Recognition of a ClpX-type ZB domain-containing protein by a nanobody

The target was a ClpX-type ZB domain-containing protein from Actinomycetes, possibly a single domain of it, and the starting design was a nanobody of 121 residues.

Target sequence: MTIRCTFCNKPHTEVGRMVAGPGVHICNECVSLADAIIQEYKDKPAELRLPPWESLGDDQMLDHIPRVAAAIDQVEADLRAWVQELRRRGVTWARIGAALGITRQSAWERFSGEE

Starting design: QVQLVESGGGLVQAGDSLRLSCAASGLTFSDYTMGWFRQAPGREREFVASITGKDGTAYGTDSVKGRFAISRDNAKNTMYLQMNSLKPEDTAVYYCAALHERFGPGQWHYWGQGTQVTVSS

The two are predicted to dock like this:
Amino acid sequence: MTIRCTFCNKPHTEVGRMVAGPGVHICNECVSLADAIIQEYKDKPAELRLPPWESLGDDQMLDHIPRVAAAIDQVEADLRAWVQELRRRGVTWARIGAALGITRQSAWERFSGEE
Amino acid sequence: QVQLVESGGGLVQAGDSLRLSCAASGLTFSDYTMGWFRQAPGREREFVASITGKDGTAYGTDSVKGRFAISRDNAKNTMYLQMNSLKPEDTAVYYCAALHERFGPGQWHYWGQGTQVTVSS
Repeated sequence: MTIRCTFCNKPHTEVGRMVAGPGVHICNECVSLADAIIQEYKDKPAELRLPPWESLGDDQMLDHIPRVAAAIDQVEADLRAWVQELRRRGVTWARIGAALGITRQSAWERFSGEE
Repeated sequence: QVQLVESGGGLVQAGDSLRLSCAASGLTFSDYTMGWFRQAPGREREFVASITGKDGTAYGTDSVKGRFAISRDNAKNTMYLQMNSLKPEDTAVYYCAALHERFGPGQWHYWGQGTQVTVSS
């Protein structure tokens, strides 16, 4: 499995360093860019226009959603790995479900596929 | 330090043309999607047109389609907005903006100070 930067989608093999968060990653190139952007606004509130799609045509939006979908897949894979380790340790589906705010049955249905 | 400087605004009559320029410095211009926004008195800032750095793909809002054309010259680090058949409702402060394509579409990262366009009837 190739771990990818959540910000730019480059694989870890194409960047110098990667910093991990919960289910997410940021590469050194994106850290440098984000820092430069933040420094431009450190003394002023950023002007933000939401939602971001107001400046996009349909094709540009369609080109973007696979990128969001790939980020979802990476976060889900990380969550699944945590749940699988809990199961290996004998933690019940009831306890996993309680931690996630879902039923035992929902936890089992979502995560038991390779058990 | 990134700077975006707009020029070319002014007072014109309905039906006239204007060409706005946005000179960019302190950035790798081809990495940025460039855009024009405008803000009329008492209204929110609204999107006008954009052009990607990667392949020069342009997109414009429906209200200006066929009248405004966005372009860029990467050798001069400059983006343009050709405004034809101007109407009084085009009166606004026009802002240049830049978005680094590495992060994909989202928040516009840098903004110019604006140039006034006034179209009298």

All structures and changes in binding were computed, not measured. Residues are numbered sequentially along each chain, without an antibody numbering scheme.

The nanobody sat on the target mainly through CDR3, its third binding loop. Arg102 formed a salt bridge with target Glu29, Phe103 lay on a hydrophobic patch around target Phe7, Leu33 and Ile37, and Tyr110 rested farther along the helix bearing the latter two. Framework residue Phe47 and Tyr59 of CDR2 met the target stretch from Glu54 to Gly57. Each trial mutated the template, meaning the best design so far.

1. The first trial put asparagine in place of Arg102 and methionine in place of Phe103. Besides pairing with target Glu29, the arginine had touched Cys8, Cys30 and Leu33 and made a backbone hydrogen bond to Arg67. The phenylalanine had covered target Phe7, Cys30, Leu33, Ala34 and Ile37. As modeled, the pair appeared to impair binding. The nanobody adopted a different pose, with Asn102 grazing target Leu50 and Met103 against Pro52, suggesting that the original residues had helped fix its position.

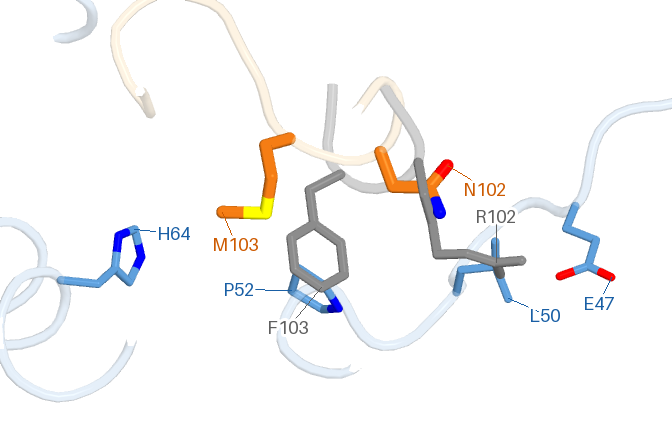
Asparagine in place of Arg102 and methionine in place of Phe103 are shown near target Leu50 and Pro52, with the old binder laid onto the new pose (old side chains gray, new orange, target blue). These views use one predicted model apiece and draw its polar contacts as dashes; only those that persist from model to model count as bonds in the text.

2. Isoleucine went in place of Phe103, on the hydrophobic patch, and histidine in place of Tyr110, which had rested on target Ile37 and Glu40. The predicted effect on binding was negative. Ile103 made a backbone hydrogen bond to target Arg67 but reached only Leu33 of the patch, while His110 kept only Glu40. The smaller side chains probably covered too little nonpolar surface.

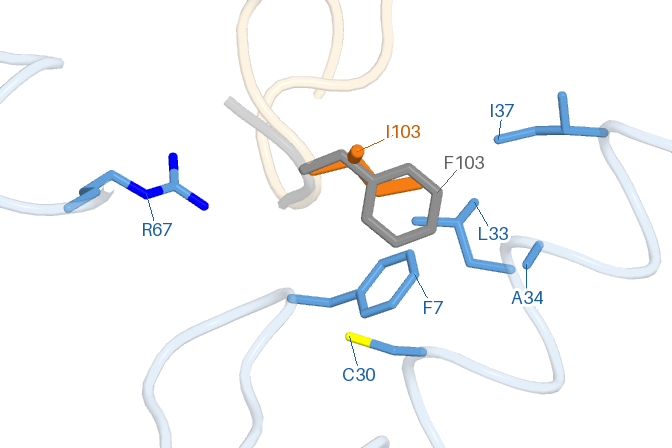
Isoleucine in place of Phe103 is shown with target Phe7, Leu33, Ile37 and Arg67.

3. This CDR3 trial combined leucine in place of His100, which had touched target Leu33, with phenylalanine in place of Pro105, which had touched Leu56 and His64. Swapping them in left a stronger predicted binder, which became the template. Leu100 kept the Leu33 contact, and Phe105 added target Gln60 and a backbone hydrogen bond to His64. Elsewhere, binder Phe37 and Trp108 engaged target Ser55, and binder Glu101 gained a backbone hydrogen bond to target Arg67. The loop may have seated better as a whole, though neither mutation could be credited alone.

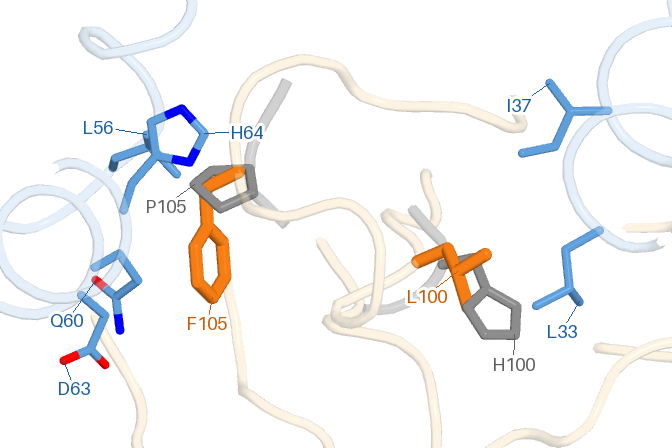
Leucine in place of His100 and phenylalanine in place of Pro105 are shown with target Leu33, Leu56, Gln60 and His64.

4. The mutations were isoleucine in place of Leu100, aspartate in place of Phe103 and asparagine in place of Tyr110. The old residues had lined the target helix bearing Leu33, Ile37 and Glu40. By prediction, the set probably impaired binding severely. No reliable pose emerged, but placing a carboxylate on a hydrophobic patch would plausibly be costly.

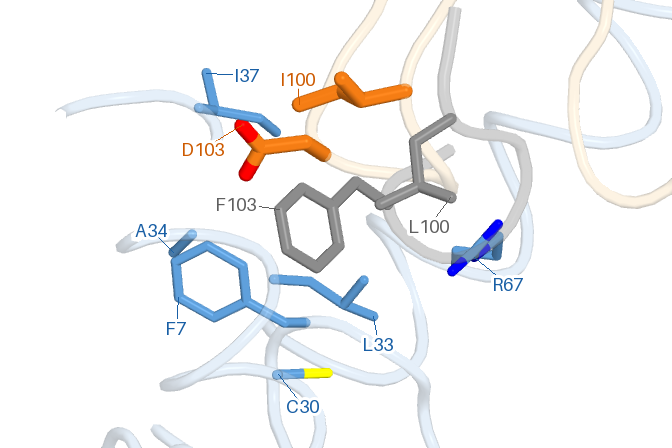
Aspartate in place of Phe103 and isoleucine in place of Leu100 are laid onto the earlier pose beside target Phe7, Leu33 and Ile37.

5. Glutamate was tried in place of Gly104, which had grazed target His64 and Arg67, with methionine in place of Gln107, which had brushed Tyr41. With this CDR3 variant, binding was expected to fall far below that of the template. Its placement was too uncertain for contacts to explain the loss.

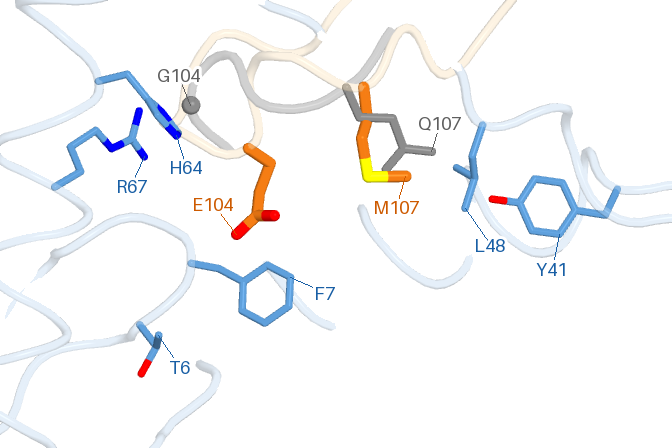
Glutamate in place of Gly104 and methionine in place of Gln107 are laid onto the earlier pose near target Tyr41, His64 and Arg67.

6. The loop received leucine in place of Phe103, isoleucine in place of Phe105 and phenylalanine in place of Gly106. Phe103 had covered the patch, Phe105 had met target Leu56, Gln60 and His64, and Gly106 had skimmed Pro52 and His64. The modeled combination appeared to impair binding greatly. No dependable pose was found; redistributing so much bulk may have distorted the loop.

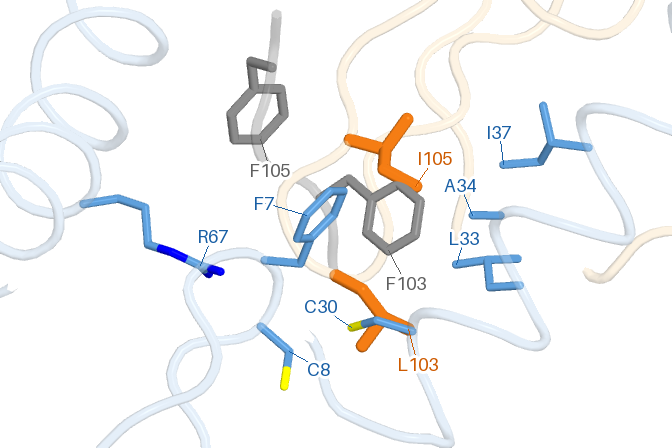
Leucine in place of Phe103 and isoleucine in place of Phe105 are shown with target Phe7, Leu33 and Ile37.

7. Histidine in place of Arg102, glutamine in place of Gly104 and arginine in place of Tyr110 came together. The old residues had, respectively, paired with target Glu29, grazed His64 and Arg67, and leaned on Ile37 and Glu40. The computed effect on binding was strongly negative. The pose was unresolved, so loss of the salt bridge and of aromatic packing was only a possible cause.

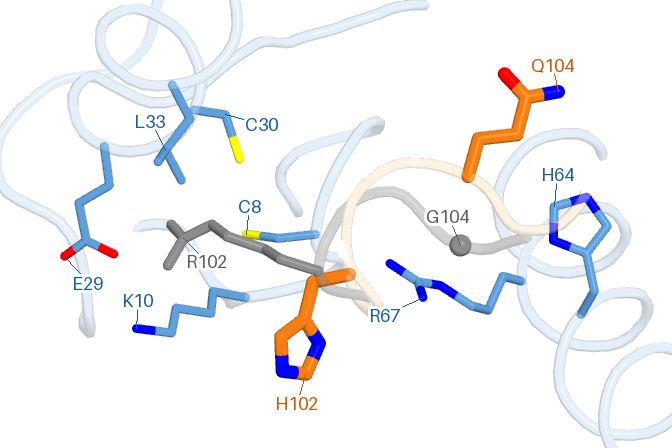
Histidine in place of Arg102 and glutamine in place of Gly104 are laid onto the earlier pose near target Glu29, His64 and Arg67.

8. Asparagine went in place of Ser50 in CDR2, with aspartate in place of Leu99 and glutamate in place of Gly104 in CDR3. Ser50 had barely reached target Ser55, Leu99 had no lasting contact, and Gly104 had grazed His64 and Arg67. Swapping these in gave a stronger predicted binder and a new template. Asn50 hydrogen-bonded to target Gln60 and the Ser55 backbone, Glu104 lay against His64 and hydrogen-bonded to it, and Asp99 found no steady partner. The new polar contacts probably outweighed the loss of Arg102's packing on target Glu29 and Phe105's hydrogen bond to His64. Glu104 had also appeared in trial 5, so the accompanying mutations evidently mattered.

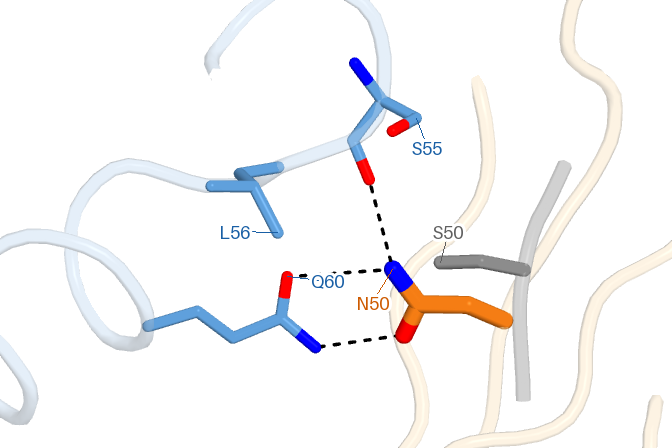
Asparagine in place of Ser50 is shown with target Ser55, Leu56 and Gln60.

9. Serine was put in place of Arg102, the partner of target Glu29, and valine in place of Phe103, on the patch. For this variant, binding was expected to decrease relative to the template. Ser102 touched target Phe7 and Cys8 but offered no charge, while Val103 kept Leu33, Ala34 and Ile37 without reaching Phe7 or Cys30. New binder contacts with target Gln60 apparently did not make up for these losses or for the vanished backbone bonds to Arg67.

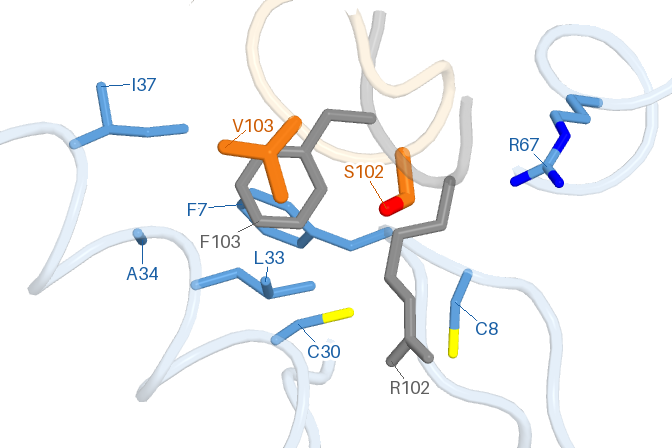
Serine in place of Arg102 and valine in place of Phe103 are shown with target Phe7, Cys8, Leu33 and Ile37.

10. Tryptophan in place of Phe103, on the patch, accompanied serine in place of both Gly106 and Gln107, which had lightly touched the region of target Pro52. In the prediction, these mutations probably weakened binding sharply. Trp103 covered the whole patch plus target Cys8, and Glu104 gained a salt bridge to Arg67. However, binder Glu101, Arg102 and Phe105 lost contacts with target Arg67, Leu33 and His64, respectively. Either the larger ring or the serines may have displaced the loop.

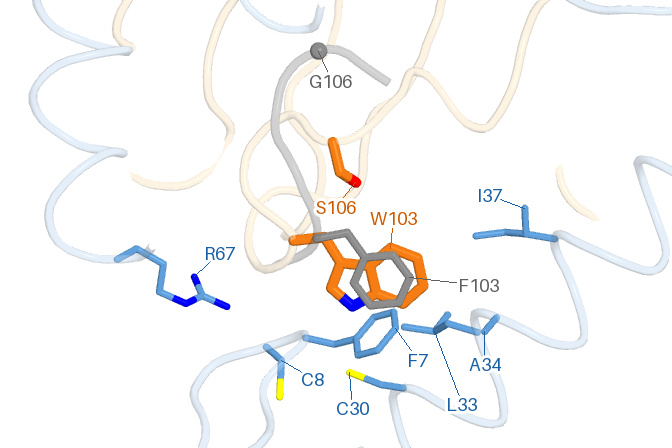
Tryptophan in place of Phe103 and serine in place of Gly106 are shown with target Phe7, Cys8, Leu33 and Arg67.

11. Glutamate went in place of Gly106, which had skimmed target Pro52, Ser55 and Leu56, and asparagine in place of CDR3's His109, which had lain against Ile37 and Tyr41. When modeled, the pair appeared to impair binding. Glu106 hydrogen-bonded to target Ser55 and touched Leu56. Asn109 retained Ile37 and the backbone bond to Tyr41 but no longer packed against that tyrosine. Losing this packing, or the glycine's flexibility, may have outweighed the gains.

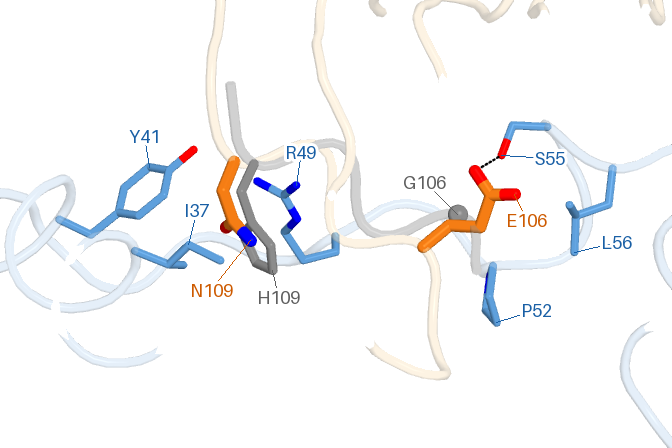
Glutamate in place of Gly106 and asparagine in place of His109 are shown with target Ile37, Tyr41, Ser55 and Leu56.

12. Tyrosine was placed in CDR3 in place of Trp108, which had touched and hydrogen-bonded to target Ser55, with asparagine in place of Tyr110, which had covered Ile37 and Glu40. The effect on predicted binding was negative. Tyr108 only brushed target Leu48 and Ser55, and Asn110 made no lasting contact. Binder Glu104 also left target His64, and binder Asp55 approached the like-charged target Asp63. The smaller side chains probably loosened this end of the loop.

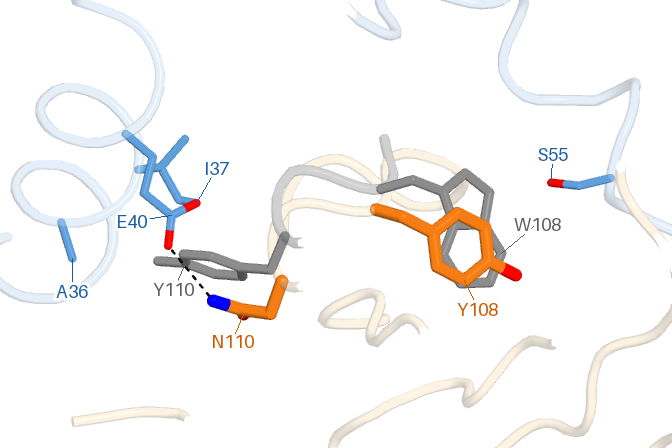
Tyrosine in place of Trp108 and asparagine in place of Tyr110 are shown with target Ile37, Glu40 and Ser55.

13. Asparagine in place of Glu101, which had made a backbone bond to target Arg67, was paired with glutamine in place of Tyr110, the neighbor of target Ile37 and Glu40. Swapping them in left a much weaker predicted binder. Asn101 kept the bond, but Gln110 scarcely reached Ile37, and binder Glu104 and His109 lost their packing on target His64 and Tyr41. A flexible amide seemed a poor substitute for the ring, although the lost charge at position 101 may also have counted.

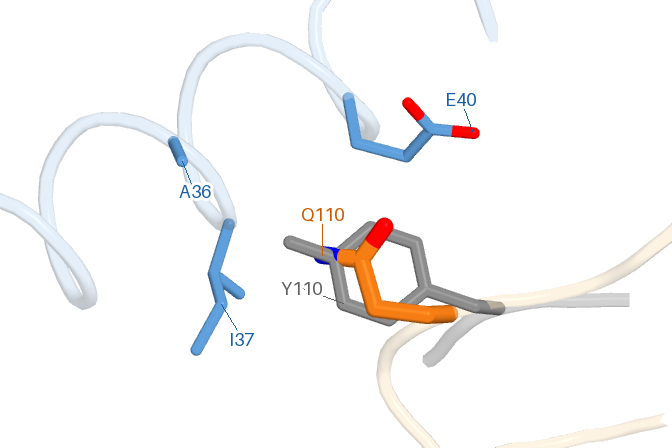
Glutamine in place of Tyr110 is shown with target Ala36, Ile37 and Glu40.

14. Proline returned in place of Phe105, which had touched target Leu56 and His64, alongside tryptophan in place of Tyr110, which had touched Ile37 and Glu40. As computed, the pair probably improved binding, and it was carried forward. Pro105 kept both partners, and Trp110 added target Ala36 to the tyrosine's contacts, although Glu104 lost its hydrogen bond to His64. The broader ring plausibly covered more of the helix, while proline may have stiffened the loop.

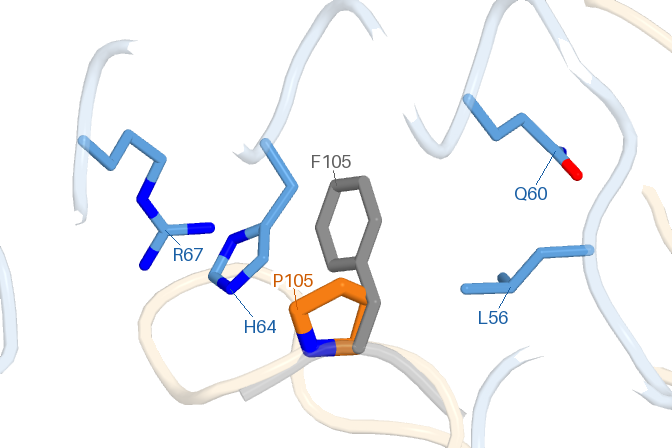
Proline in place of Phe105 is shown with target Leu56, Gln60 and His64.

15. Serine went in place of Tyr59, which had lain on target Leu56 and Gly57, and threonine in place of Pro105, which had met Leu56 and His64. With both present, binding was expected to drop steeply relative to the template. Thr105 kept proline's partners, but Ser59 merely grazed target Gly57 and Gln60, and Trp110 lost Ala36. Removing the CDR2 ring or relaxing CDR3 could have been responsible.

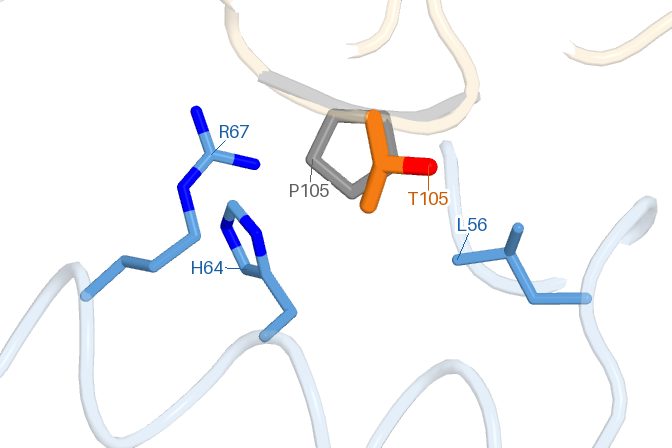
Threonine in place of Pro105 is shown with target Leu56, His64 and Arg67.

16. Tyrosine was tried in place of Glu104, by then only brushing target Pro52 and His64, with leucine in place of Gly106, which had skimmed Leu50, Pro52, Ser55 and Leu56. The modeled variant appeared to impair binding severely. Tyr104 reached target Val68 and Leu106 met Leu56, but binder Phe37 left Ser55 and Phe103 lost its backbone bond to Arg67. The added bulk probably disturbed the loop's seating.

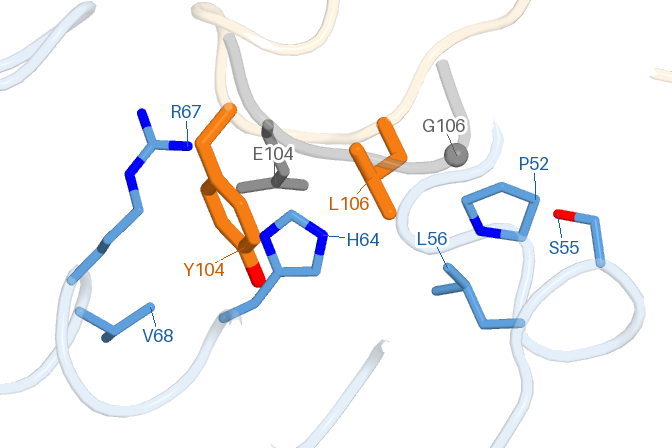
Tyrosine in place of Glu104 and leucine in place of Gly106 are shown with target Leu56, His64, Arg67 and Val68.

The best design came from trial 14 and differed from the start by Asn50, Asp99, Leu100, Glu104 and Trp110. It was predicted to bind far better than the starting design, with moderate confidence in its interface.

Final design: QVQLVESGGGLVQAGDSLRLSCAASGLTFSDYTMGWFRQAPGREREFVANITGKDGTAYGTDSVKGRFAISRDNAKNTMYLQMNSLKPEDTAVYYCAADLERFEPGQWHWWGQGTQVTVSS

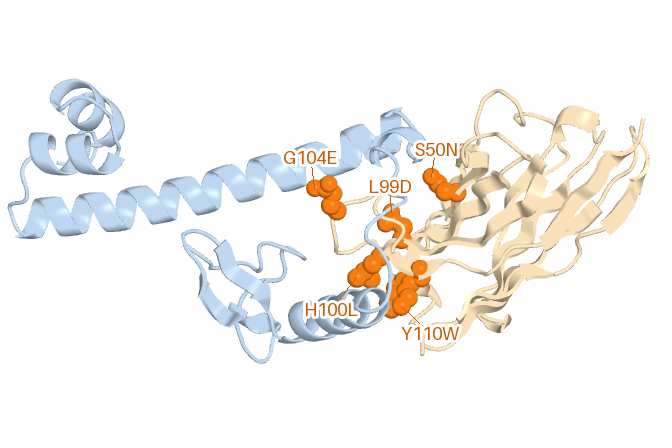
The final complex is shown with the target pale blue, the binder pale orange and the side chains that differ from the start as orange spheres.

Because mutations always came in groups, the preferences of single positions remained inferences. The predictions favored Phe103 on the target's hydrophobic patch, Arg102 paired with target Glu29, and backbone hydrogen bonds from binder residues 101 to 103 to target Arg67. Along the target helix from Leu33 to Tyr41, they favored nonpolar Leu100, the ring of His109 and a large aromatic at binder position 110. Around target Ser55 to His64, they favored aromatic Phe37, Phe47, Tyr59 and Trp108, a hydrogen-bonding asparagine at 50, and proline or phenylalanine at 105. They argued against replacing Arg102 or Phe103, putting smaller polar or charged residues at 110, or adding a side chain at Gly106, even where it made new contacts.